The target is a HEPN domain-containing protein from a marine sediment metagenome.

Target sequence: MMVDNNKNEFNRWFSQAKHDYKVAKDNLDLKNYDWVCFQSQQSTEKALKAFLFLKGERGLITHSIFNLLNFCKKIEPDFSKLSKIKKLDQYYIAARYPNGLPDNIPCEYYSREDAEECLNYAGQTISLIENLTK

Starting nanobody, numbered sequentially along the chain: DVQLQASGGGSVQAGGSLRLSCVASQNLDDFFVIGWYRQVPGSQRERVALIFARRARYAGSVEGRFTISRDNAKNSIYLQMNNLKPEDSAVYYCRARGYSEYWGQGTQVTVSS

Modelled complex:
Amino acid sequence: MMVDNNKNEFNRWFSQAKHDYKVAKDNLDLKNYDWVCFQSQQSTEKALKAFLFLKGERGLITHSIFNLLNFCKKIEPDFSKLSKIKKLDQYYIAARYPNGLPDNIPCEYYSREDAEECLNYAGQTISLIENLTK
Amino acid sequence: DVQLQASGGGSVQAGGSLRLSCVASQNLDDFFVIGWYRQVPGSQRERVALIFARRARYAGSVEGRFTISRDNAKNSIYLQMNNLKPEDSAVYYCRARGYSEYWGQGTQVTVSS
């Protein structure tokens, strides 16, 4: 049987997505709510990219959850159930300013509720993709 | 390009109130952070109030006295400022940040003793 490079890319990226999800959960217990939100965004981005690689898409340079979700919805309508996950985009944008100047959102502005919502979005994304790829 | 037009500044005695308005040229849902900052000459611009993750957050010096709000139908951001103190005197700037960052032109607030 020929090697399926799409499956290999899926496995690589989806494993990374699950790892980021686990780290986000650990940071929730440590009350690092800003990191939970960022890592949930990263987990979701990698999970969506994994699905698209499985389906043969290449050249996915965007970090936008909104754009990646739209690509996924064109292939699999069940992704419309995840419309709210695009809100994770705000946490990737916050991380793009590495110098931490006055525009950074202070860590104390992140609540446990924010972190739990982010983690829930990542969990929903992983679960949907697991169900679609069994 | 996004434009932000700030208004509502003025002079008021201590204990008074003012309401600042900021009109954006596009839908506020396009932004991840919207808020108000202020600057006194010779100082850095400081954060006053912002809406982030659908929640309002305030600098400690204004908490309980200021309220930030938004009206998506009017593309407008508001800052209700109550019980004003002389130390609240500054130029107030509205800000909207999505993938790019935009600032209003500022509106002067002057609180006299």
């Amino acid at each position: 049987m020929m090697v399926d490079n799409n499956k290999n890319e899926f496995n690589r990226w989806f494993s990374q997505a699950k790892h980021d999800y686990k780290v986000a959960k650990d940071n929730l217990d440590l009350k690092n709510y800003d990191w939970v939100c960022f890592q949930s965004q990263q987990s979701t981005e990698k999970a969506l990219k994994a699905f698209l690689f499985l389906k043969g898409e290449r050249g996915l340079i965007t970090h936008s959850i909104f754009n990646l979700l739209n690509f996924c919805k064109k292939i699999e309508p069940d992704f419309s159930k995840l419309s709210k996950i695009k809100k994770l985009d705000q946490y990737y944008i916050a991380a793009r300013y590495p110098n931490g100047l006055p525009d950074n959102i202070p860590c104390e502005y992140y609540s446990r509720e924010d972190a739990e919502e982010c983690l829930n979005y990542a969990g929903q994304t992983i679960s949907l993709i697991e169900n679609l790829t069994k | 390009d996004v434009q932000l037009q700030a208004s509502g500044g003025g002079s008021v005695q201590a204990g008074g109130s003012l309401r600042l308005s900021c009109v954006a040229s596009q839908n506020l849902d396009d932004f991840f952070v919207i808020g108000w900052y202020r600057q006194v000459p010779g100082s850095q611009r400081e954060r006053v109030a912002l809406i982030f993750a659908r929640r309002a957050r305030y600098a400690g010096s204004v908490e309980g006295r200021f309220t930030i709000s938004r009206d998506n139908a009017k593309n407008s951001i508001y800052l209700q400022m109550n019980n004003l103190k002389p130390e609240d005197s500054a130029v107030y700037y509205c800000r909207a940040r999505g993938y790019s960052e935009y600032w209003g032109q500022g509106t002067q607030v002057t609180v006299s003793s």

All structures and outcomes here are computed predictions, untested by experiment.

## Design 1: L50Q, F52Y

Both swaps lie in CDR2 of the starting nanobody, the first baseline, which has no reliable pose and thus no assignable contacts. Modelled with the target, the variant is seemingly a weaker binder and is dropped. It also lacks a reliable pose, so contacts cannot explain the difference.

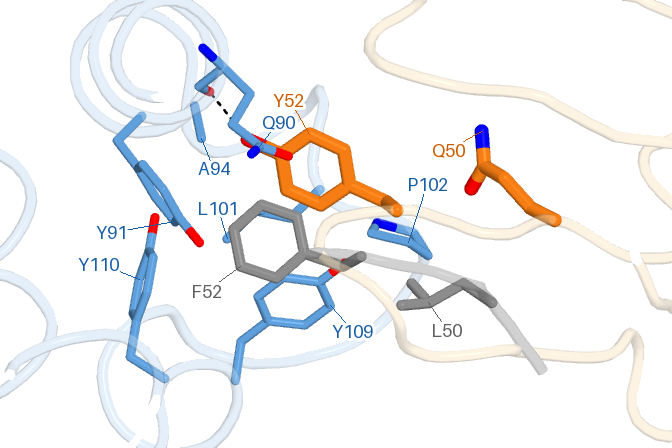
L50Q and F52Y near target Gln90, Tyr91 and Tyr109, with old side chains gray, new ones orange and target residues blue. These views use one predicted model apiece and draw its polar contacts as dashes; the text goes by what most predictions agree on, which may be fewer bonds.

## Design 2: F31E

This swap puts an acid in place of CDR1's Phe31, whose contacts are undefined. Predicted binding improves greatly, and the variant becomes the baseline. A credible pose emerges with Glu31 against the target's Lys86. A negative charge probably suits this helical patch, with its adjacent Lys86 and Lys87, better than an aromatic ring.

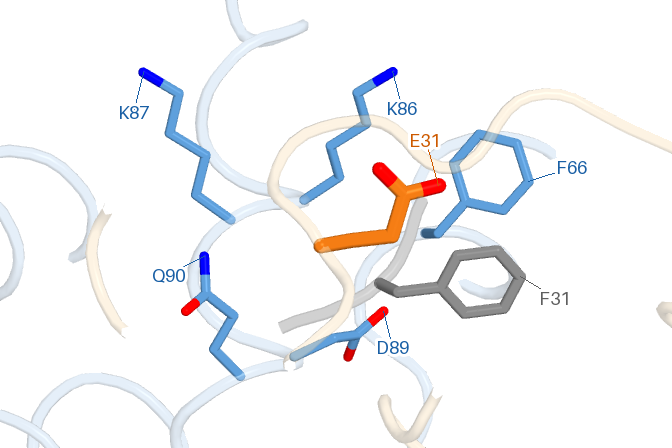
F31E near target Lys86, Lys87 and Asp89, with the old binder overlaid on the new pose.

## Design 3: R57K, R97A, Y99A

In CDR2, Arg57 rests on the target's Tyr109. In CDR3, Arg97 hydrogen-bonds to the target's Gln90 backbone and pairs with its Asp103, while Tyr99 lies against its His63, Ser64 and Tyr92.

Against the baseline, the variant is predicted to bind tighter, and all three swaps are kept. Lys57 retains Tyr109, Ala97 meets the target's Ile93, Ala99 keeps only Ser64, and framework Tyr37 gains contact with Asp103. A trimmer CDR3 may seat better, but no swap is isolated.

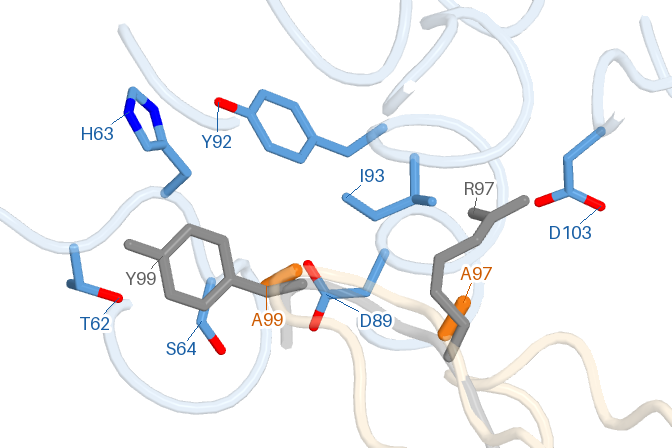
R97A and Y99A near target Ser64, Ile93 and Asp103.

## Design 4: V33S, A56T

Val33 in CDR1 contacts the target's Gln90, while Ala56 in CDR2 has no consistent partner. The modelled variant is seemingly no different as a binder, so the baseline stands. Ser33 only grazes Gln90 and Thr56 finds no partner, suggesting that neither original side chain contributes much.

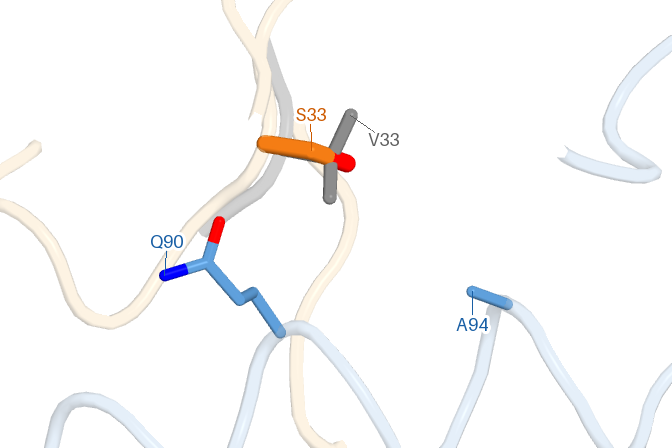
V33S beside target Gln90 and Ala94.

## Design 5: R95F, A97V

In CDR3, Arg95 forms a salt bridge with the target's Asp103, and Ala97 touches its Ile93. Predicted binding is essentially unchanged, and neither swap is kept.

Phe95 has no stable contact, while Val97 stays on Ile93. The binder loses Tyr37's contact with Asp103 and Glu31's backbone hydrogen bond to the target's Gln90, but its Trp103 reaches the target's Pro102. Either the Arg95 salt bridge is dispensable here or new packing offsets its loss.

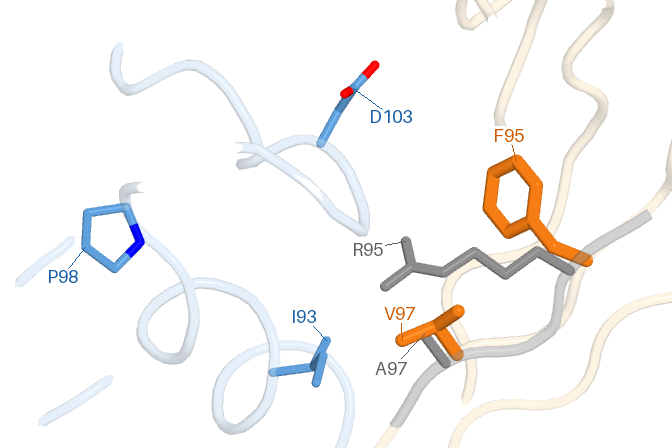
R95F and A97V near target Ile93, Pro98 and Asp103.

## Design 6: L28I, V33S

In CDR1, Leu28 has no consistent target contact, and Val33 lies against the target's Gln90. This variant is expected to bind tighter than the baseline and replaces it.

Ile28 still has no partner, Ser33 merely brushes Gln90, and Glu31 loses its backbone bond to that residue, so the contacts do not explain the gain. V33S brought no gain alongside A56T, which hints at a role for Ile28 in loop shape without isolating it.

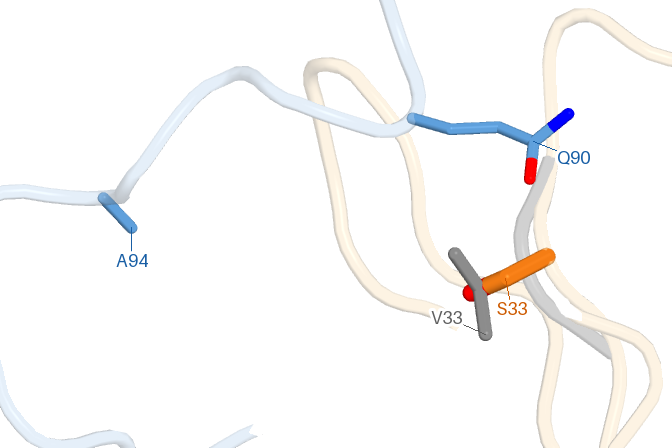
V33S near target Gln90 and Ala94.

## Design 7: D30S, G98P

Asp30 in CDR1 forms a salt bridge with the target's Lys87 and a backbone hydrogen bond to its Gln90. Gly98 in CDR3 skims the target's Asp89, Gln90 and Tyr92.

In the model, the variant is a much weaker binder and is discarded. No reliable pose remains. Serine removes a charge and proline constrains the backbone, and either could be responsible.

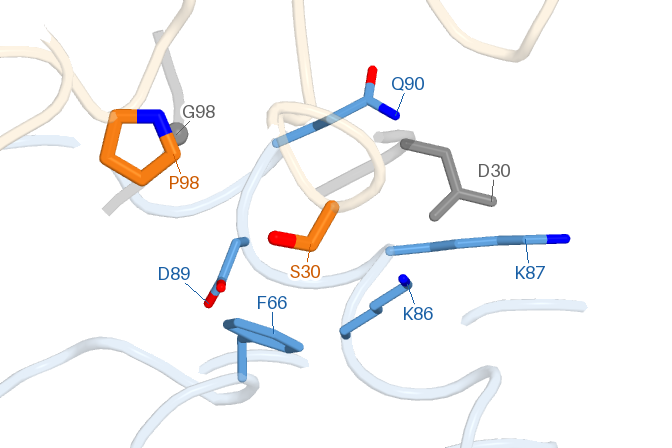
D30S and G98P, overlaid on the baseline pose, near target Lys87, Asp89 and Gln90.

## Design 8: G98T

Gly98, in light contact with the target's Asp89, Gln90 and Tyr92, now changes alone. Predicted binding falls sharply, and glycine stays. Thr98 grazes only Asp89, and framework Arg47 loses its salt bridge to the target's Asp103. The loop probably needs glycine's small size or backbone freedom, which proline also lacks.

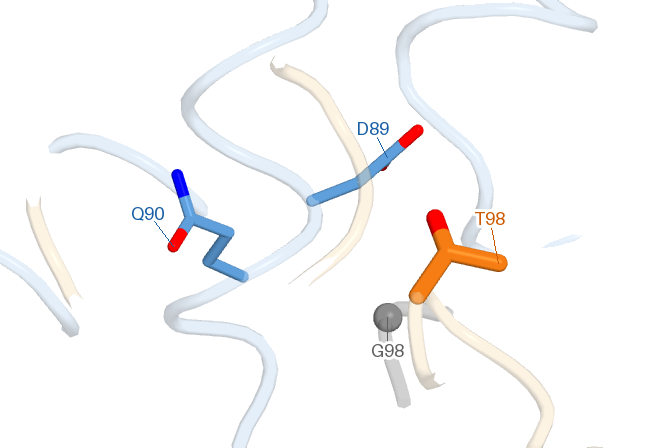
G98T beside target Asp89 and Gln90.

## Design 9: F32I

Phe32 in CDR1 makes only marginal contact with the target's Gln90. Compared with the baseline, the variant is predicted to bind far more weakly and is set aside. It has no dependable pose. Losing so light a contact hardly explains this, so the ring may instead support the loop that presents Asp30 and Glu31.

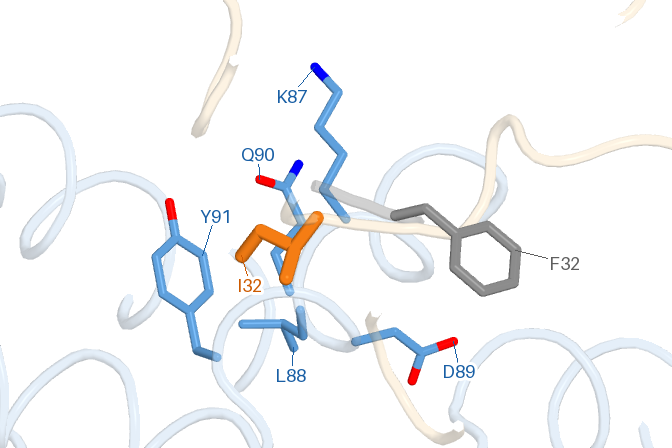
F32I, overlaid on the baseline pose, near target Lys87, Gln90 and Tyr91.

## Design 10: F52Y, R95H

Phe52 in CDR2 nestles against the target's Tyr91, Ile105, Tyr109 and Tyr110, while Arg95 pairs with its Asp103. The modelled variant appears to bind much more weakly and is not retained.

No credible pose is found. Since Design 5 tolerated losing Arg95, the added hydroxyl may fit poorly in this largely hydrophobic site, though His95 could also be responsible.

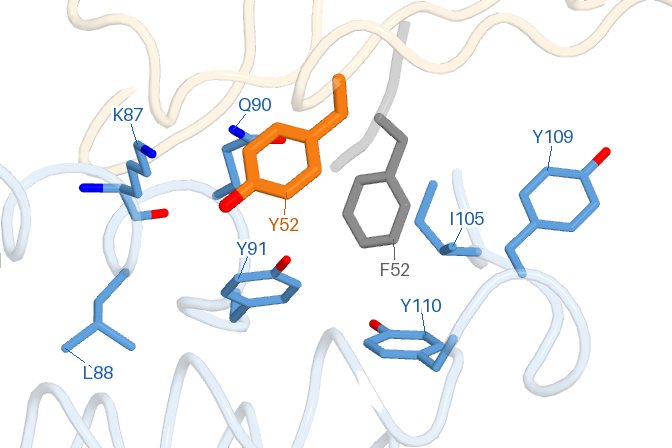
F52Y, overlaid on the baseline pose, among target Tyr91, Ile105, Tyr109 and Tyr110.

## Design 11: E31Q, S33L, A53S

Glu31 forms a salt bridge with the target's Lys86 and touches its Asp89. Ser33 brushes the target's Gln90, to which CDR2's Ala53 makes a backbone hydrogen bond.

Computed binding is greatly weakened, and the baseline stands. The pose becomes uncertain. Neutralizing Glu31 is a plausible cause, but the two bulkier side chains may contribute.

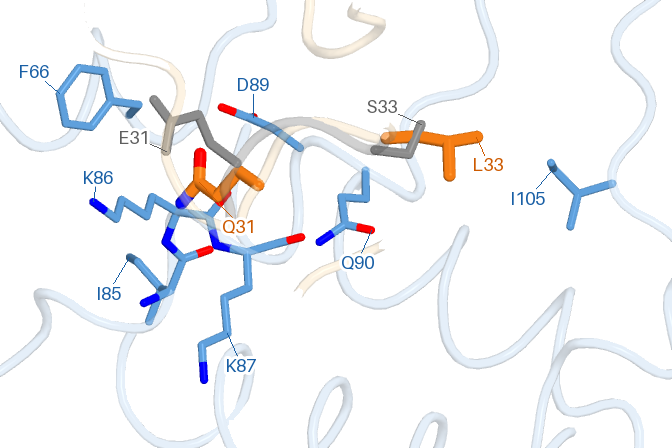
E31Q and S33L, overlaid on the baseline pose, near target Lys86, Asp89 and Gln90.

## Design 12: E31F, K57R

These swaps restore two starting residues, replacing Glu31 at the target's Lys86 and Asp89, and Lys57 at its Tyr109. The variant is expected to bind far less tightly than the baseline and is dropped. It has no reliable pose. Arg57 was compatible with the pose in Design 2, so losing the glutamate is the likelier cause.

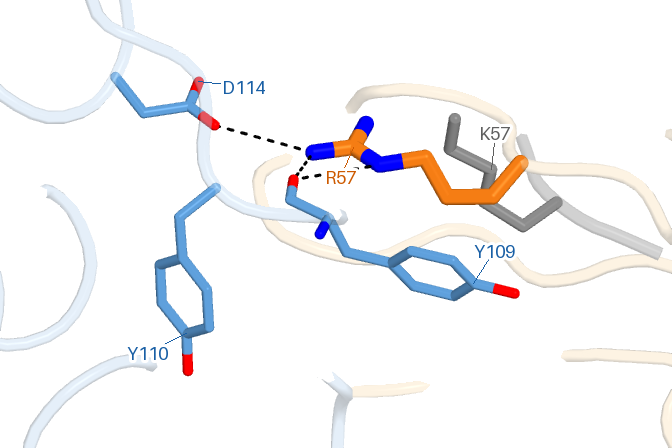
K57R near target Tyr109, Tyr110 and Asp114.

## Design 13: D30Q

Asp30, which pairs with the target's Lys87 and bonds through its backbone to the target's Gln90, becomes a neutral amide. As modelled, the variant is a weaker binder, so aspartate stays.

Gln30 still touches Lys87 and keeps the Gln90 bond, and Glu31 regains its own backbone bond to Gln90. However, a hydrogen bond replaces the Lys87 salt bridge, apparently an incomplete substitute for charge pairing.

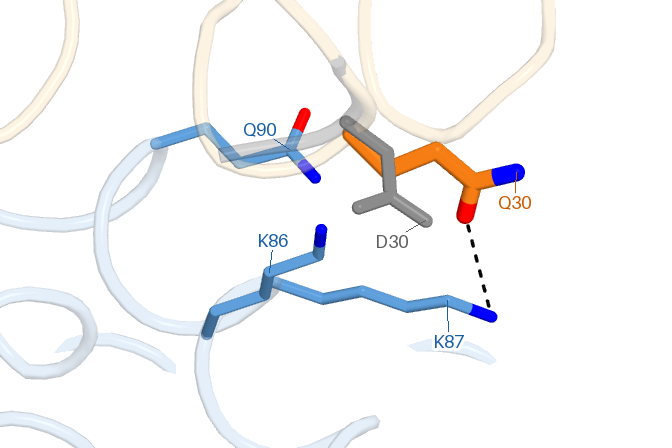
D30Q beside target Lys86, Lys87 and Gln90.

## Design 14: D30Y, E31H, R95Y

Asp30, Glu31 and Arg95 form salt bridges with the target's Lys87, Lys86 and Asp103, respectively. Predicted binding drops steeply, and none of the swaps is kept. No trustworthy pose survives. Removing both acids from the lysine patch probably contributes, although the three effects cannot be separated.

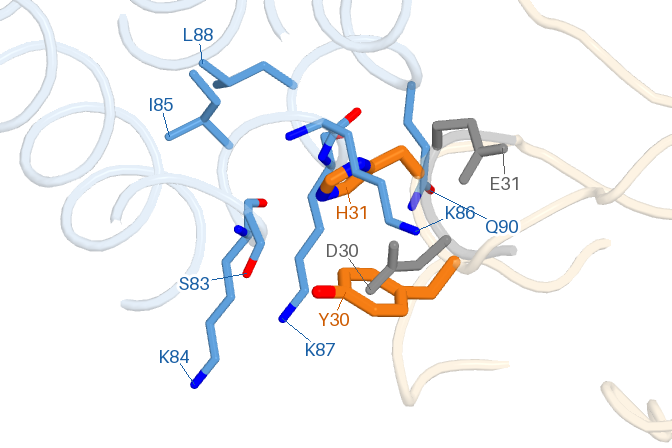
D30Y and E31H, overlaid on the baseline pose, near target Lys86, Lys87 and Gln90.

## Design 15: E31T

Glu31, which contacts the target's Lys86 and Asp89, is the only residue changed. Relative to the baseline, the variant is predicted to bind much more weakly and is discarded. Threonine is shorter and uncharged, and like the variants with phenylalanine, glutamine or histidine here, this one lacks a reliable pose. The pattern points to a need for negative charge facing Lys86.

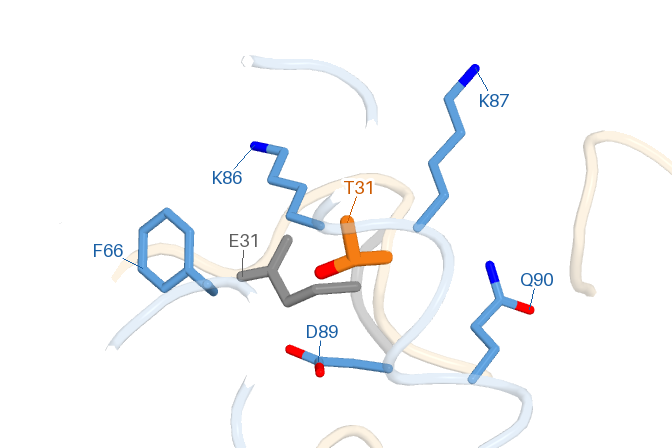
E31T, overlaid on the baseline pose, near target Lys86, Lys87 and Asp89.

## Design 16: F52V

Valine replaces Phe52, whose ring contacts the target's Tyr91, Ile105, Tyr109 and Tyr110. The modelled variant is seemingly a far weaker binder, and phenylalanine stays.

Val52 only grazes the target's Gln90, Tyr91 and Tyr110. Gains elsewhere, Glu31's backbone bond to Gln90 and Ala97's contact with the target's Ile93, do not compensate. Valine is probably too small to fill the site.

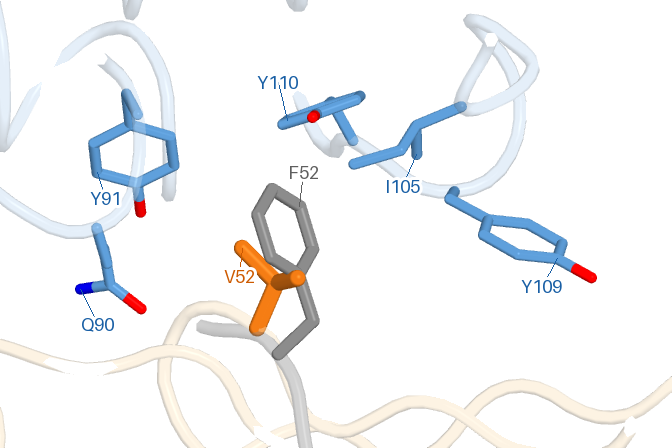
F52V among target Tyr91, Ile105, Tyr109 and Tyr110.

## Design 17: D30Q, A99F, E101I

Asp30 engages the target's Lys87 and Gln90. In CDR3, Ala99 touches the target's Ser64, and Glu101 has no regular partner. Computed binding is much reduced, and the baseline holds.

Phe99 adds the target's His63 and Tyr92 and a backbone bond to its Asp89, while Ile101 reaches its Ile93 and Asp103. Glu31 regains its Gln90 bond. However, Gln30 merely rests against Lys86 and Lys87, and framework Tyr37 and Arg47 lose their bonds to Asp103. The decline exceeds that of D30Q alone, suggesting that a bulkier CDR3 displaces these polar contacts.

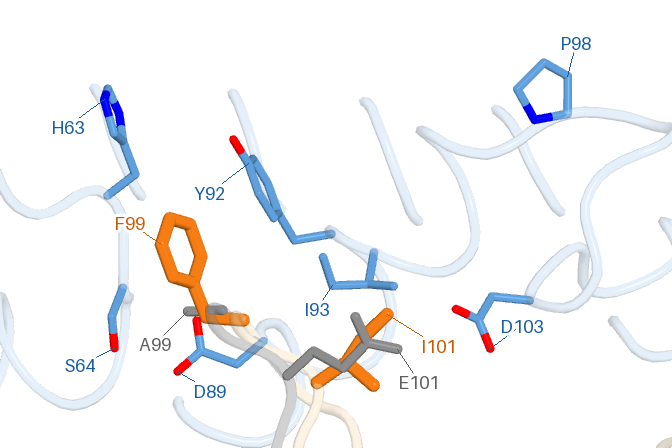
A99F and E101I near target His63, Tyr92, Ile93 and Asp103.

## Design 18: F32Y, S33L, L50V

Phe32 and Ser33 lightly touch the target's Gln90, and Leu50 lies against its Tyr109. The variant is expected to bind far more weakly than the baseline and is not adopted.

Tyr32 has no stable contact, Val50 keeps Tyr109, and Leu33 now meets the target's Glu108 and Tyr109. The binder's Tyr37, Arg47 and Arg95 all lose their bonds to the target's Asp103. This suggests a shifted pose, which cannot be assigned to one swap.

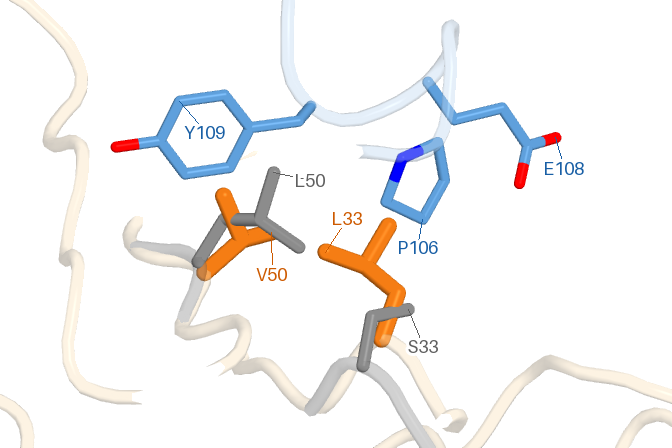
S33L and L50V near target Pro106, Glu108 and Tyr109, with the old binder overlaid on the new pose.

## Overall result

Design 6 is the best overall, carrying L28I, F31E, V33S, R57K, R97A and Y99A. It is predicted to bind far better than the start, with a moderately confident interface.

Final sequence: DVQLQASGGGSVQAGGSLRLSCVASQNIDDEFSIGWYRQVPGSQRERVALIFARRAKYAGSVEGRFTISRDNAKNSIYLQMNNLKPEDSAVYYCRAAGASEYWGQGTQVTVSS

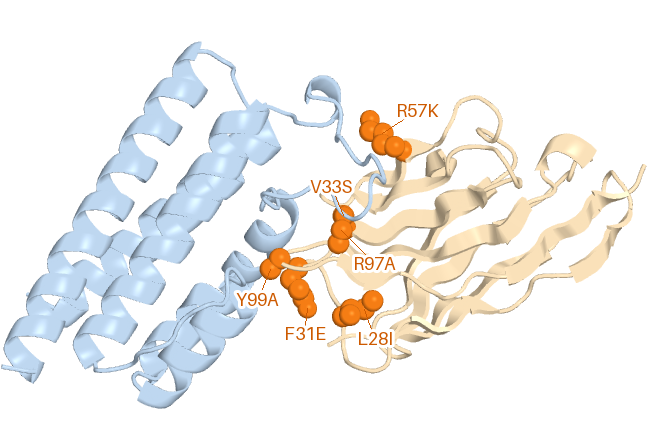
The final complex, with the target pale blue, the binder pale orange and side chains that differ from the start as orange spheres.

## What the target favors

The predictions favor an acidic CDR1 facing the target's Lys86 and Lys87, with Glu31 and Asp30 supported by single swaps and Asp29 also pairing with Lys86. They favor phenylalanine at binder position 52, against the target's Tyr91, Ile105, Tyr109 and Tyr110, with Leu50 and Lys57 also resting on Tyr109.

Polar contacts complete the modelled interface. The backbones of Asp30 and Ala53 bond to the target's Gln90, and the binder's Arg55 engages the target's Asp114 and Tyr109 backbone. The target's Asp103 takes a hydrogen bond from Tyr37 and salt bridges from Arg47 and Arg95, although Arg95 appears replaceable in one combination.

The predictions argue against neutralizing binder positions 30 or 31, shrinking Phe52, or replacing Phe32 or Gly98 despite their light contacts. More tentatively, they favor small side chains at 33, 97 and 99 and disfavor extra bulk that costs the bonds to the target's Asp103.